The target is RfaH, a transcription antitermination protein from Pseudomonadaceae. Its binding site spans strands, loops and a helix, with aromatic and aliphatic side chains interspersed with charged ones.

Target sequence: MSGKESNAPQWYLIQCKPRQDARAEEHLRNQNFPCYRPVHPVEAIRRGKRVMLDESLFPGYLFINLCQHTDSWHSIRSTRGVARLVTFCDRPVAVPGEIIVDIRQRLAVHQAQPLFASGSAVVVSDGPFRDIQAIFQKADGEERAIILLSILQRQQSISVPMRMLRAG

Starting minibinder, 82 residues: NNLSRRERRALRRSLRKMKREMIEYGLIMLMLAYRLELFRLTQIGDEEGIERAEEDYIQLRKDHIEAVKDLHADLVDFYLNN

Modelled complex:
């Protein structure tokens, strides 16, 4: 090649300070370093409400896409939230690109992890149906669920607050 | 015995550094692979696969550390003890 060596960026691994993954990502992006922190949504209960939170696939780590000879490793290492750049023999070690592709593909088909699976047993913990066992059917917005009760051999679907359910 | 005393000390330090770095790097790569597999197994609801993957991960970590320690011992013997 007539001096046109591949300058294709490669992926490298950053170890973040405890619970500072998002902070590290933000500050690296503010310096125009392309970063990838794989996250996926999960359902959780916060203050009695169902919310969607982003959970890191690799807590404490993120990937950075760099051309080795054109970037400043010192600036990366001194970024807020960054604990260190992962190295071997004092050299950044590239993460195989197929891993990044695999992660993106799996996240592209991922659905949020539900609090309850459809068809699972639940118990109502409060309200007019307190202590009645039921079957979780589906979420009904952010705060409610449709559950199936059996009363006198008849099945009834009702909407109840999600916070009133626990696994049975 | 063709190394000076200074050269032997430097080599010993380098071999210890290499051992540490090989252990750290390998454990990180094992962790990445494990968490990716755990994510896949969770998505398909394979609870037996999740338990097996955890057991395999624990054993692979131990095997990696032992392998690097063995390599380090061999290198020390070859270069420093002949």
């Amino acid at each position: 090649m007539s001096g046109k060596e591949s300058n294709a960026p490669q992926w490298y691994l950053i170890q973040c300070k405890p619970r500072q993954d998002a902070r590290a990502e933000e500050h690296l992006r503010n310096q125009n370093f392309p970063c990838y922190r794989p996250v996926h949504p999960v359902e959780a209960i916060r203050r009695g409400k169902r919310v969607m939170l982003d959970e890191s696939l690799f807590p404490g780590y993120l990937f950075i896409n760099l051309c080795q000879h054109t970037d400043s490793w010192h600036s990366i290492r001194s970024t807020r939230g960054v604990a260190r750049l992962v190295t071997f023999c004092d050299r950044p070690v590239a993460v195989p690109g197929e891993i990044i592709v695999d992660i993106r593909q799996r996240l592209a088909v991922h659905q949020a992890q539900p609090l309850f699976a459809s068809g699972s047993a639940v118990v109502v913990s409060d309200g007019p149906f307190r202590d009645i066992q039921a079957i979780f059917q589906k979420a009904d917005g952010e705060e409610r669920a449709i559950i199936l009760l059996s009363i006198l051999q008849r099945q009834q679907s009702i909407s109840v607050p999600m916070r009133m359910l626990r696994a049975g | 015995n063709n190394l000076s005393r200074r050269e032997r000390r430097a080599l010993r330090r380098s071999l210890r550094k290499m051992k540490r770095e090989m252990i750290e790097y390998g454990l990180i790569m094992l962790m990445l692979a494990y968490r990716l597999e755990l994510f896949r197994l969770t998505q398909i609801g394979d609870e037996e696969g999740i338990e097996r993957a955890e057991e395999d991960y624990i054993q692979l970590r131990k095997d990696h550390i032992e392998a690097v320690k063995d390599l380090h011992a061999d290198l020390v013997d070859f270069y420093l003890n002949n």

Helix 1 of the binder runs from the target's F88 loop, across F58 and Y61, to the target helix bearing R106 and H110. None of these binders has been made or assayed, so all structures and binding effects are predictions. Each mutant is built on the template, the best design so far, and compared with it. Substitutions always refer to the binder.

## Mutant 1: M31W

M31W is predicted to weaken binding. In helix 1 of the starting design, M31 rests against target Y61, but with tryptophan there the binder cannot be placed reliably. The rigid indole may be hard to accommodate in this template.

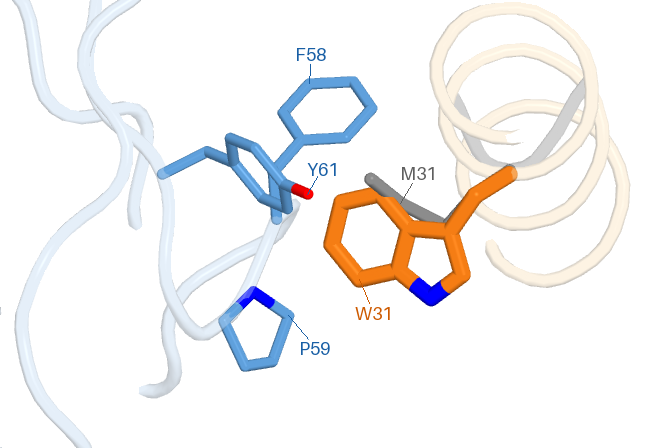
M31W near target F58, P59 and Y61, with the old side chain in gray, the new one in orange and target residues in blue. These views use one predicted model apiece and draw its polar contacts as dashes; the text goes by what most predictions agree on, which may be fewer bonds.

## Mutant 2: L36F

L36F leaves predicted affinity about the same. Leucine contacts target I103 and R106, and its backbone hydrogen-bonds to R106. Phenylalanine also reaches target L57, F58 and D102, but lacks that hydrogen bond. Touching more of the target does not necessarily improve a design, and the template keeps leucine.

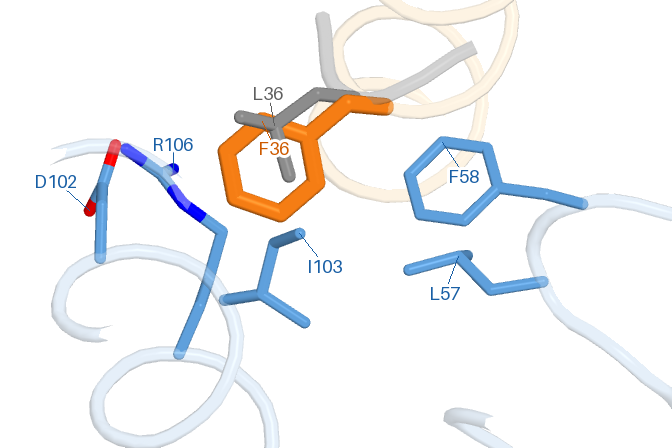
L36F with target L57, F58, D102, I103 and R106.

## Mutant 3: R40E

R40E gives a predicted gain. The original arginine lies against target R106, placing positive charges side by side. Glutamate forms a salt bridge with R106 instead, and both hydrogen-bonds to and touches target H110. Turning repulsion into attraction probably outweighs the loss of the backbone hydrogen bond from binder L36 to R106. This mutant becomes the template.

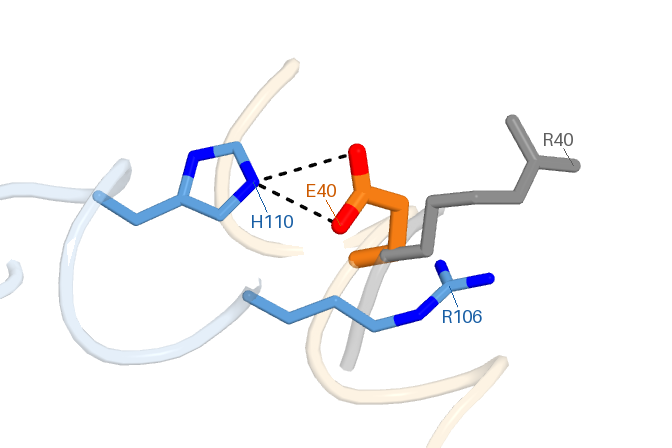
R40E beside target R106 and H110.

## Mutant 4: Y25Q, F39V and E40M

Together, Y25Q, F39V and E40M bring a large predicted loss. In the template, Y25 touches target V93, F39 sits among target H40, L57, L107 and H110, and E40 pairs with target R106. The mutant has no dependable binding arrangement. Removing aromatic surface along with a salt bridge is a plausible cause, though no single substitution can be blamed.

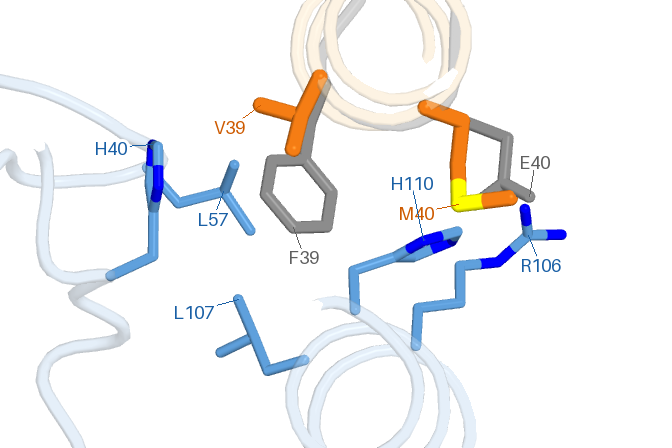
F39V and E40M laid onto the template's pose, near target H40, L57, R106, L107 and H110.

## Mutant 5: L32M

L32M is predicted to strengthen binding. Leucine, in the middle of the interface, touches only target F58, whereas methionine also reaches L13, Y61 and F63. Its longer, unbranched chain seems better able to follow this hydrophobic surface. Nearby, binder M31 gains contact with target F58, and binder I28 loses target V86. The template now carries R40E and L32M.

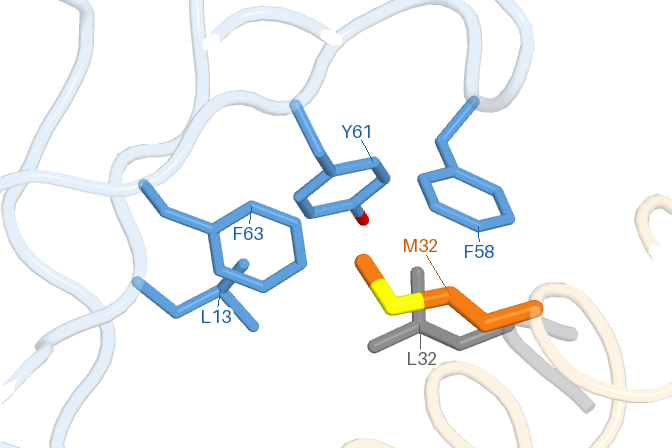
L32M among target L13, F58, Y61 and F63.

## Mutant 6: R35E

Predicted affinity is lower with R35E. Arginine makes a salt bridge with target E55, hydrogen-bonds to the backbone of L57 and lies along F58 and P59. Glutamate retains only the F58 contact. It is shorter, cannot donate a hydrogen bond from its charged side chain and has the same charge as E55, all of which likely contribute.

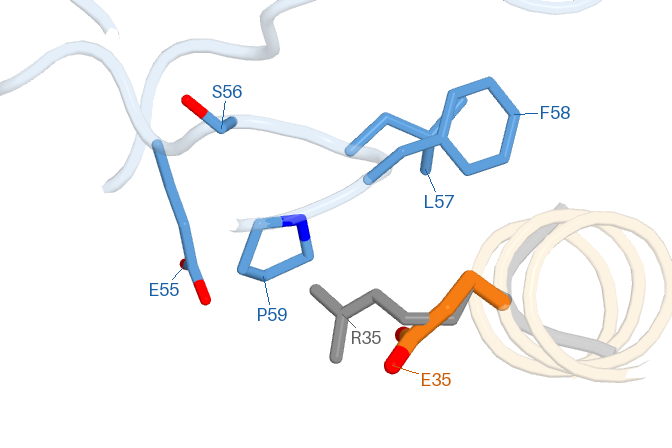
R35E alongside the target segment from E55 to P59.

## Mutant 7: E24G, I28T and R35V

The mutant combining E24G, I28T and R35V is expected to be a much weaker binder. Glycine gives up the salt bridge from E24 to target R84. Threonine keeps target Y61 but loses L13. Valine touches target L57 and F58 without any of arginine's polar bonds. Elsewhere, binder M18 and L36 pick up target F88 and I103, respectively, while binder M31 loses F58.

The new residues also favor helices less than those they replace, so helix 1 itself may suffer. Their separate effects cannot be resolved here.

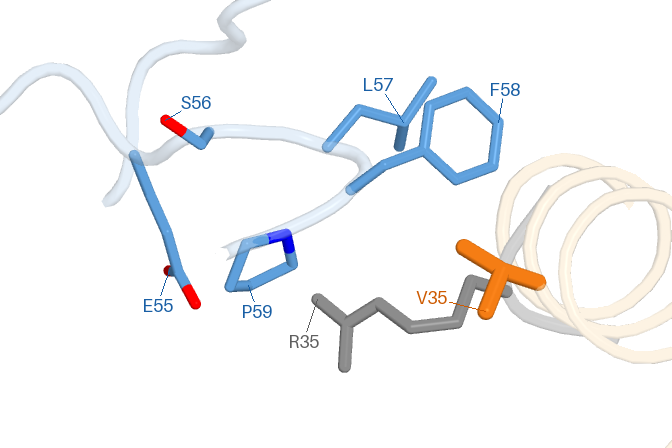
R35V with target E55, S56, L57, F58 and P59.

## Mutant 8: F39N

F39N is expected to hurt binding. The phenyl ring contacts target H40, L57, L107 and H110. Asparagine hydrogen-bonds to both histidines and still touches L57, but no longer reaches L107. Binder R35 also loses its salt bridge to target E55, and binder E40 its packing against R106. The new hydrogen bonds apparently cannot replace a large ring in this partly hydrophobic pocket.

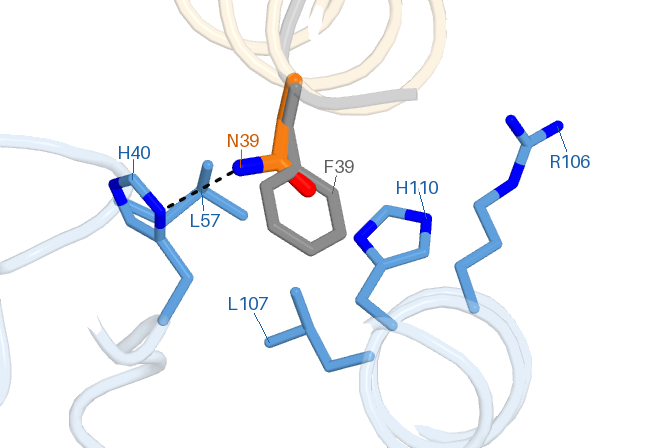
F39N amid target H40, L57, R106, L107 and H110.

## Mutant 9: L36Q

With L36Q, predicted binding is essentially unchanged. Leucine touches target R106 in this template, while glutamine makes no lasting contact. The binder also adopts a different pose, so this is not a clean test of one local interaction. The substitution is not carried forward.

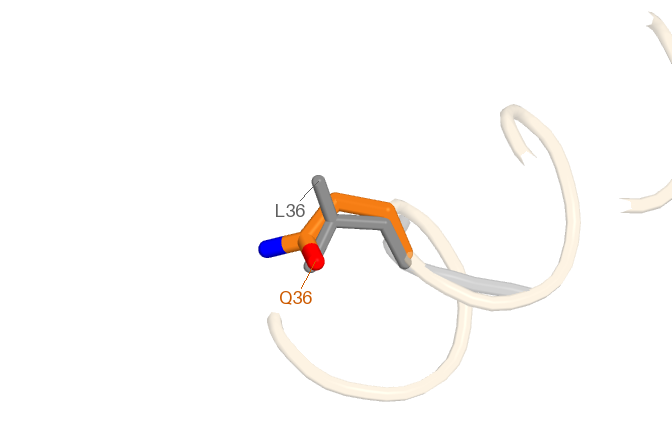
L36Q with the old binder laid onto the new pose and no target residue close enough to draw.

## Mutant 10: M32H

M32H is predicted to weaken binding greatly. Methionine nestles against target L13, F58, Y61 and F63, and with histidine no convincing complex emerges. A rigid, polar ring probably suits this patch poorly, since burying its nitrogens without hydrogen-bond partners is costly.

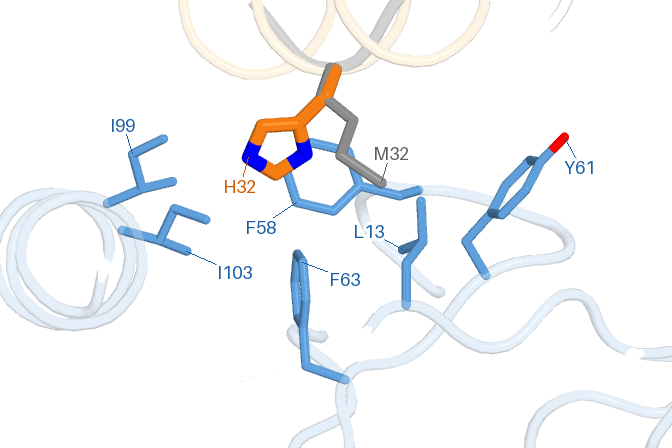
M32H laid onto the template's pose, with target L13, F58, Y61, F63, I99 and I103.

## Mutant 11: E21R

E21R produces a predicted loss. Glutamate leans on target F88 and hydrogen-bonds to the backbone of C89, although it lies near the negative D90. Arginine loses both favorable contacts and ends up near target R84, another positive residue. Here, reversing the charge seems to trade one repulsion for another while giving up a hold on the loop.

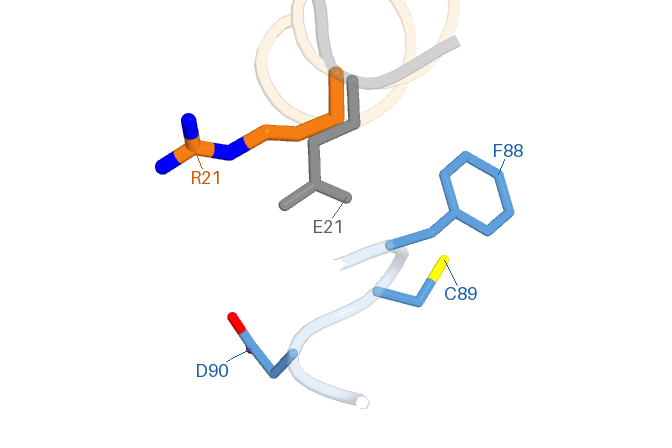
E21R next to target F88, C89 and D90.

## Mutant 12: M31W

On the current template, M31W is expected to neither help nor hurt. Methionine contacts target F58 and Y61, and tryptophan keeps these and adds P59. The same substitution gives a predicted loss in the starting design, which lacks R40E and L32M, so its effect appears to depend on the surrounding interface. The template retains M31.

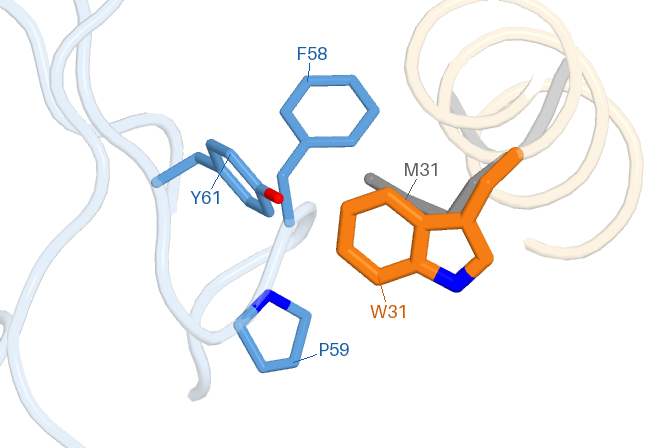
M31W against target F58, P59 and Y61.

## Mutant 13: L36H

Predicted affinity is far lower with L36H. Leucine touches only target R106, yet the histidine mutant has no trustworthy placement on the target. The contacts do not explain this. Bulky phenylalanine, on the starting design, and polar glutamine are both tolerated here, so neither size nor polarity alone accounts for it.

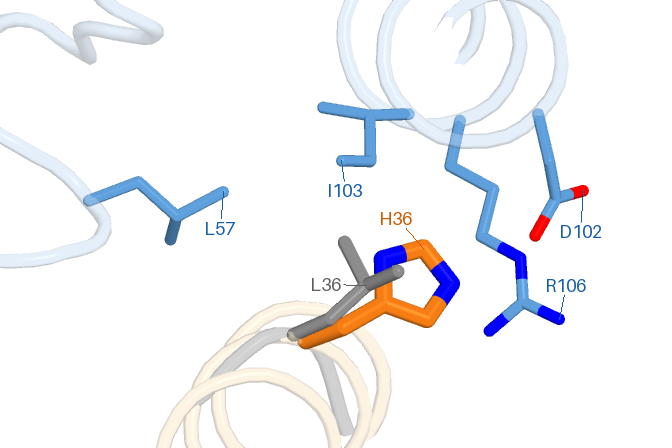
L36H laid onto the template's pose, near target L57, D102, I103 and R106.

## Mutant 14: Y25I, F39Y and D56E

Y25I, F39Y and D56E together are expected to make a stronger binder. Isoleucine keeps the contact of Y25 with target V93 and adds F88. Y39 meets the same target residues as phenylalanine: H40, L57, L107 and H110. Binder position 56, in helix 2, has no persistent target contact before or after, and binder M32 loses target L13.

Better packing against F88 is one possible reason, but no mutant isolates any of these substitutions. All three enter the template.

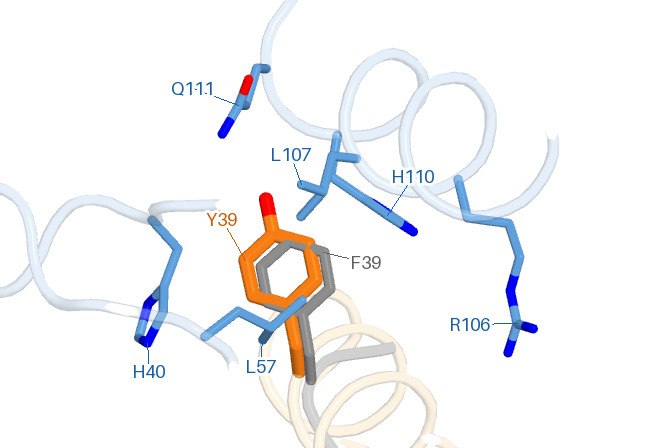
F39Y surrounded by target H40, L57, R106, L107, H110 and Q111.

## Mutant 15: A33Q

A33Q brings no appreciable predicted gain or loss. Although the position is in helix 1, neither alanine nor glutamine engages the target consistently, which probably explains the indifference. Alanine stays.

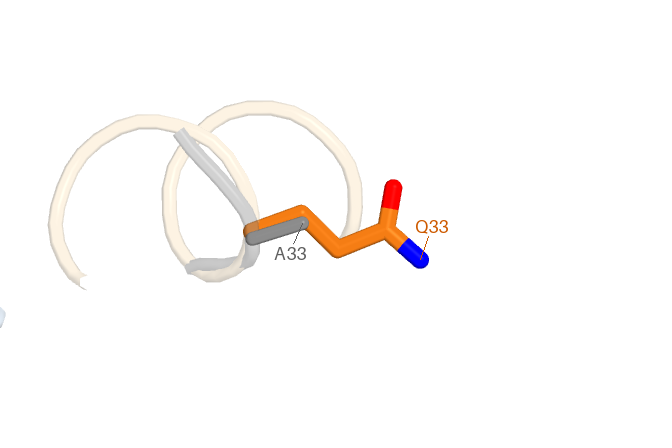
A33Q with the old binder laid onto the new pose and no target residue near enough to show.

## Mutant 16: E21F

E21F is expected to hurt binding severely. Phenylalanine keeps glutamate's contact with target F88 and adds V93, but cannot make its hydrogen bond to the C89 backbone. The pose shifts: binder K17 loses its salt bridge to target D90, and binder M22 and I25 part from F88, although M32 regains target L13. This suggests that glutamate helps position its neighbors against the loop.

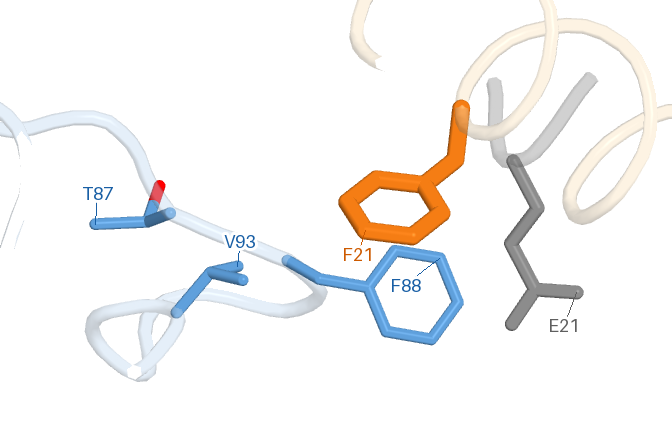
E21F with the old binder laid onto the new pose, beside target T87, F88 and V93.

## Mutant 17: E21D

E21D leaves predicted affinity about level. Aspartate preserves both the contact with target F88 and the hydrogen bond to the C89 backbone, while binder K17 and M32 gain contacts with target C89 and L13, respectively. Taken with the arginine and phenylalanine mutants, this suggests that the carboxylate matters more than chain length. The template keeps E21.

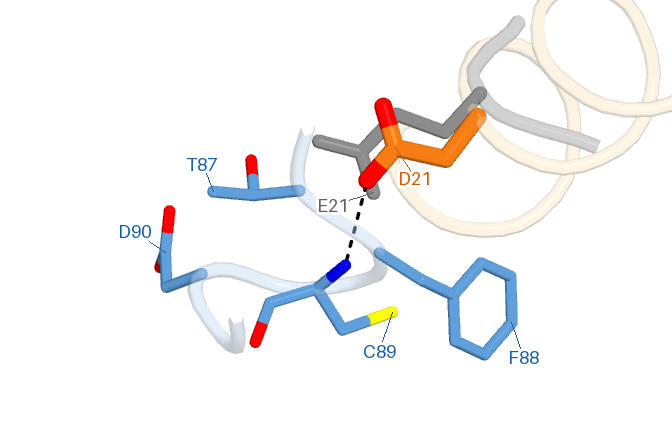
E21D by target T87, F88, C89 and D90.

## The final design

The best design is mutant 14, which carries Y25I, L32M, F39Y, R40E and D56E relative to the start. It is expected to be a much stronger binder than the starting design, and its interface is modelled with confidence.

Final sequence: NNLSRRERRALRRSLRKMKREMIEIGLIMLMMAYRLELYELTQIGDEEGIERAEEEYIQLRKDHIEAVKDLHADLVDFYLNN

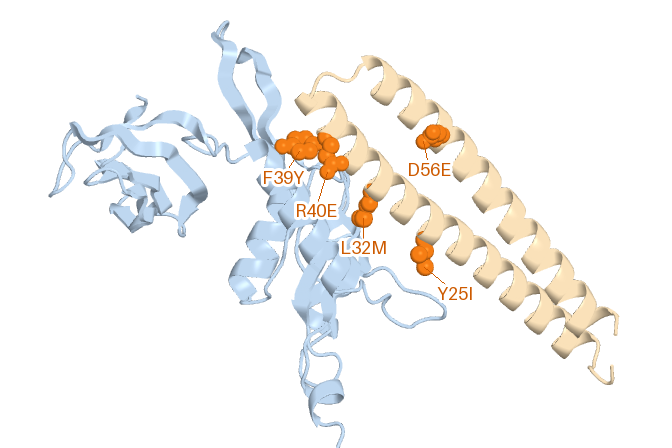
The final complex, with the target in pale blue, the binder in pale orange and side chains that differ from the start as orange spheres.

The predictions favor a binding helix with a hydrophobic center and well-matched polar contacts. At the center, flexible M32 suits target F58, Y61 and F63, supported by binder I28 and M31. Binder position 39 favors an aromatic ring, phenylalanine or tyrosine, against target H40, L57, L107 and H110. Toward the other end, binder M22 and I25 cover target F88.

Among the binder's polar positions, the predictions favor glutamate at 40 facing target R106, arginine at 35 for target E55 and the L57 backbone, and either acidic residue at 21 for the target's C89 backbone. Binder K17 and E24 add salt bridges to target D90 and R84, though neither is tested alone. The substitutions tried at 31, 33 and 36 offer no predicted gain. The changes to avoid are histidine at 32 or 36, a small side chain at 39, arginine or phenylalanine at 21, and a charge at 35 or 40 that matches that of its target partner.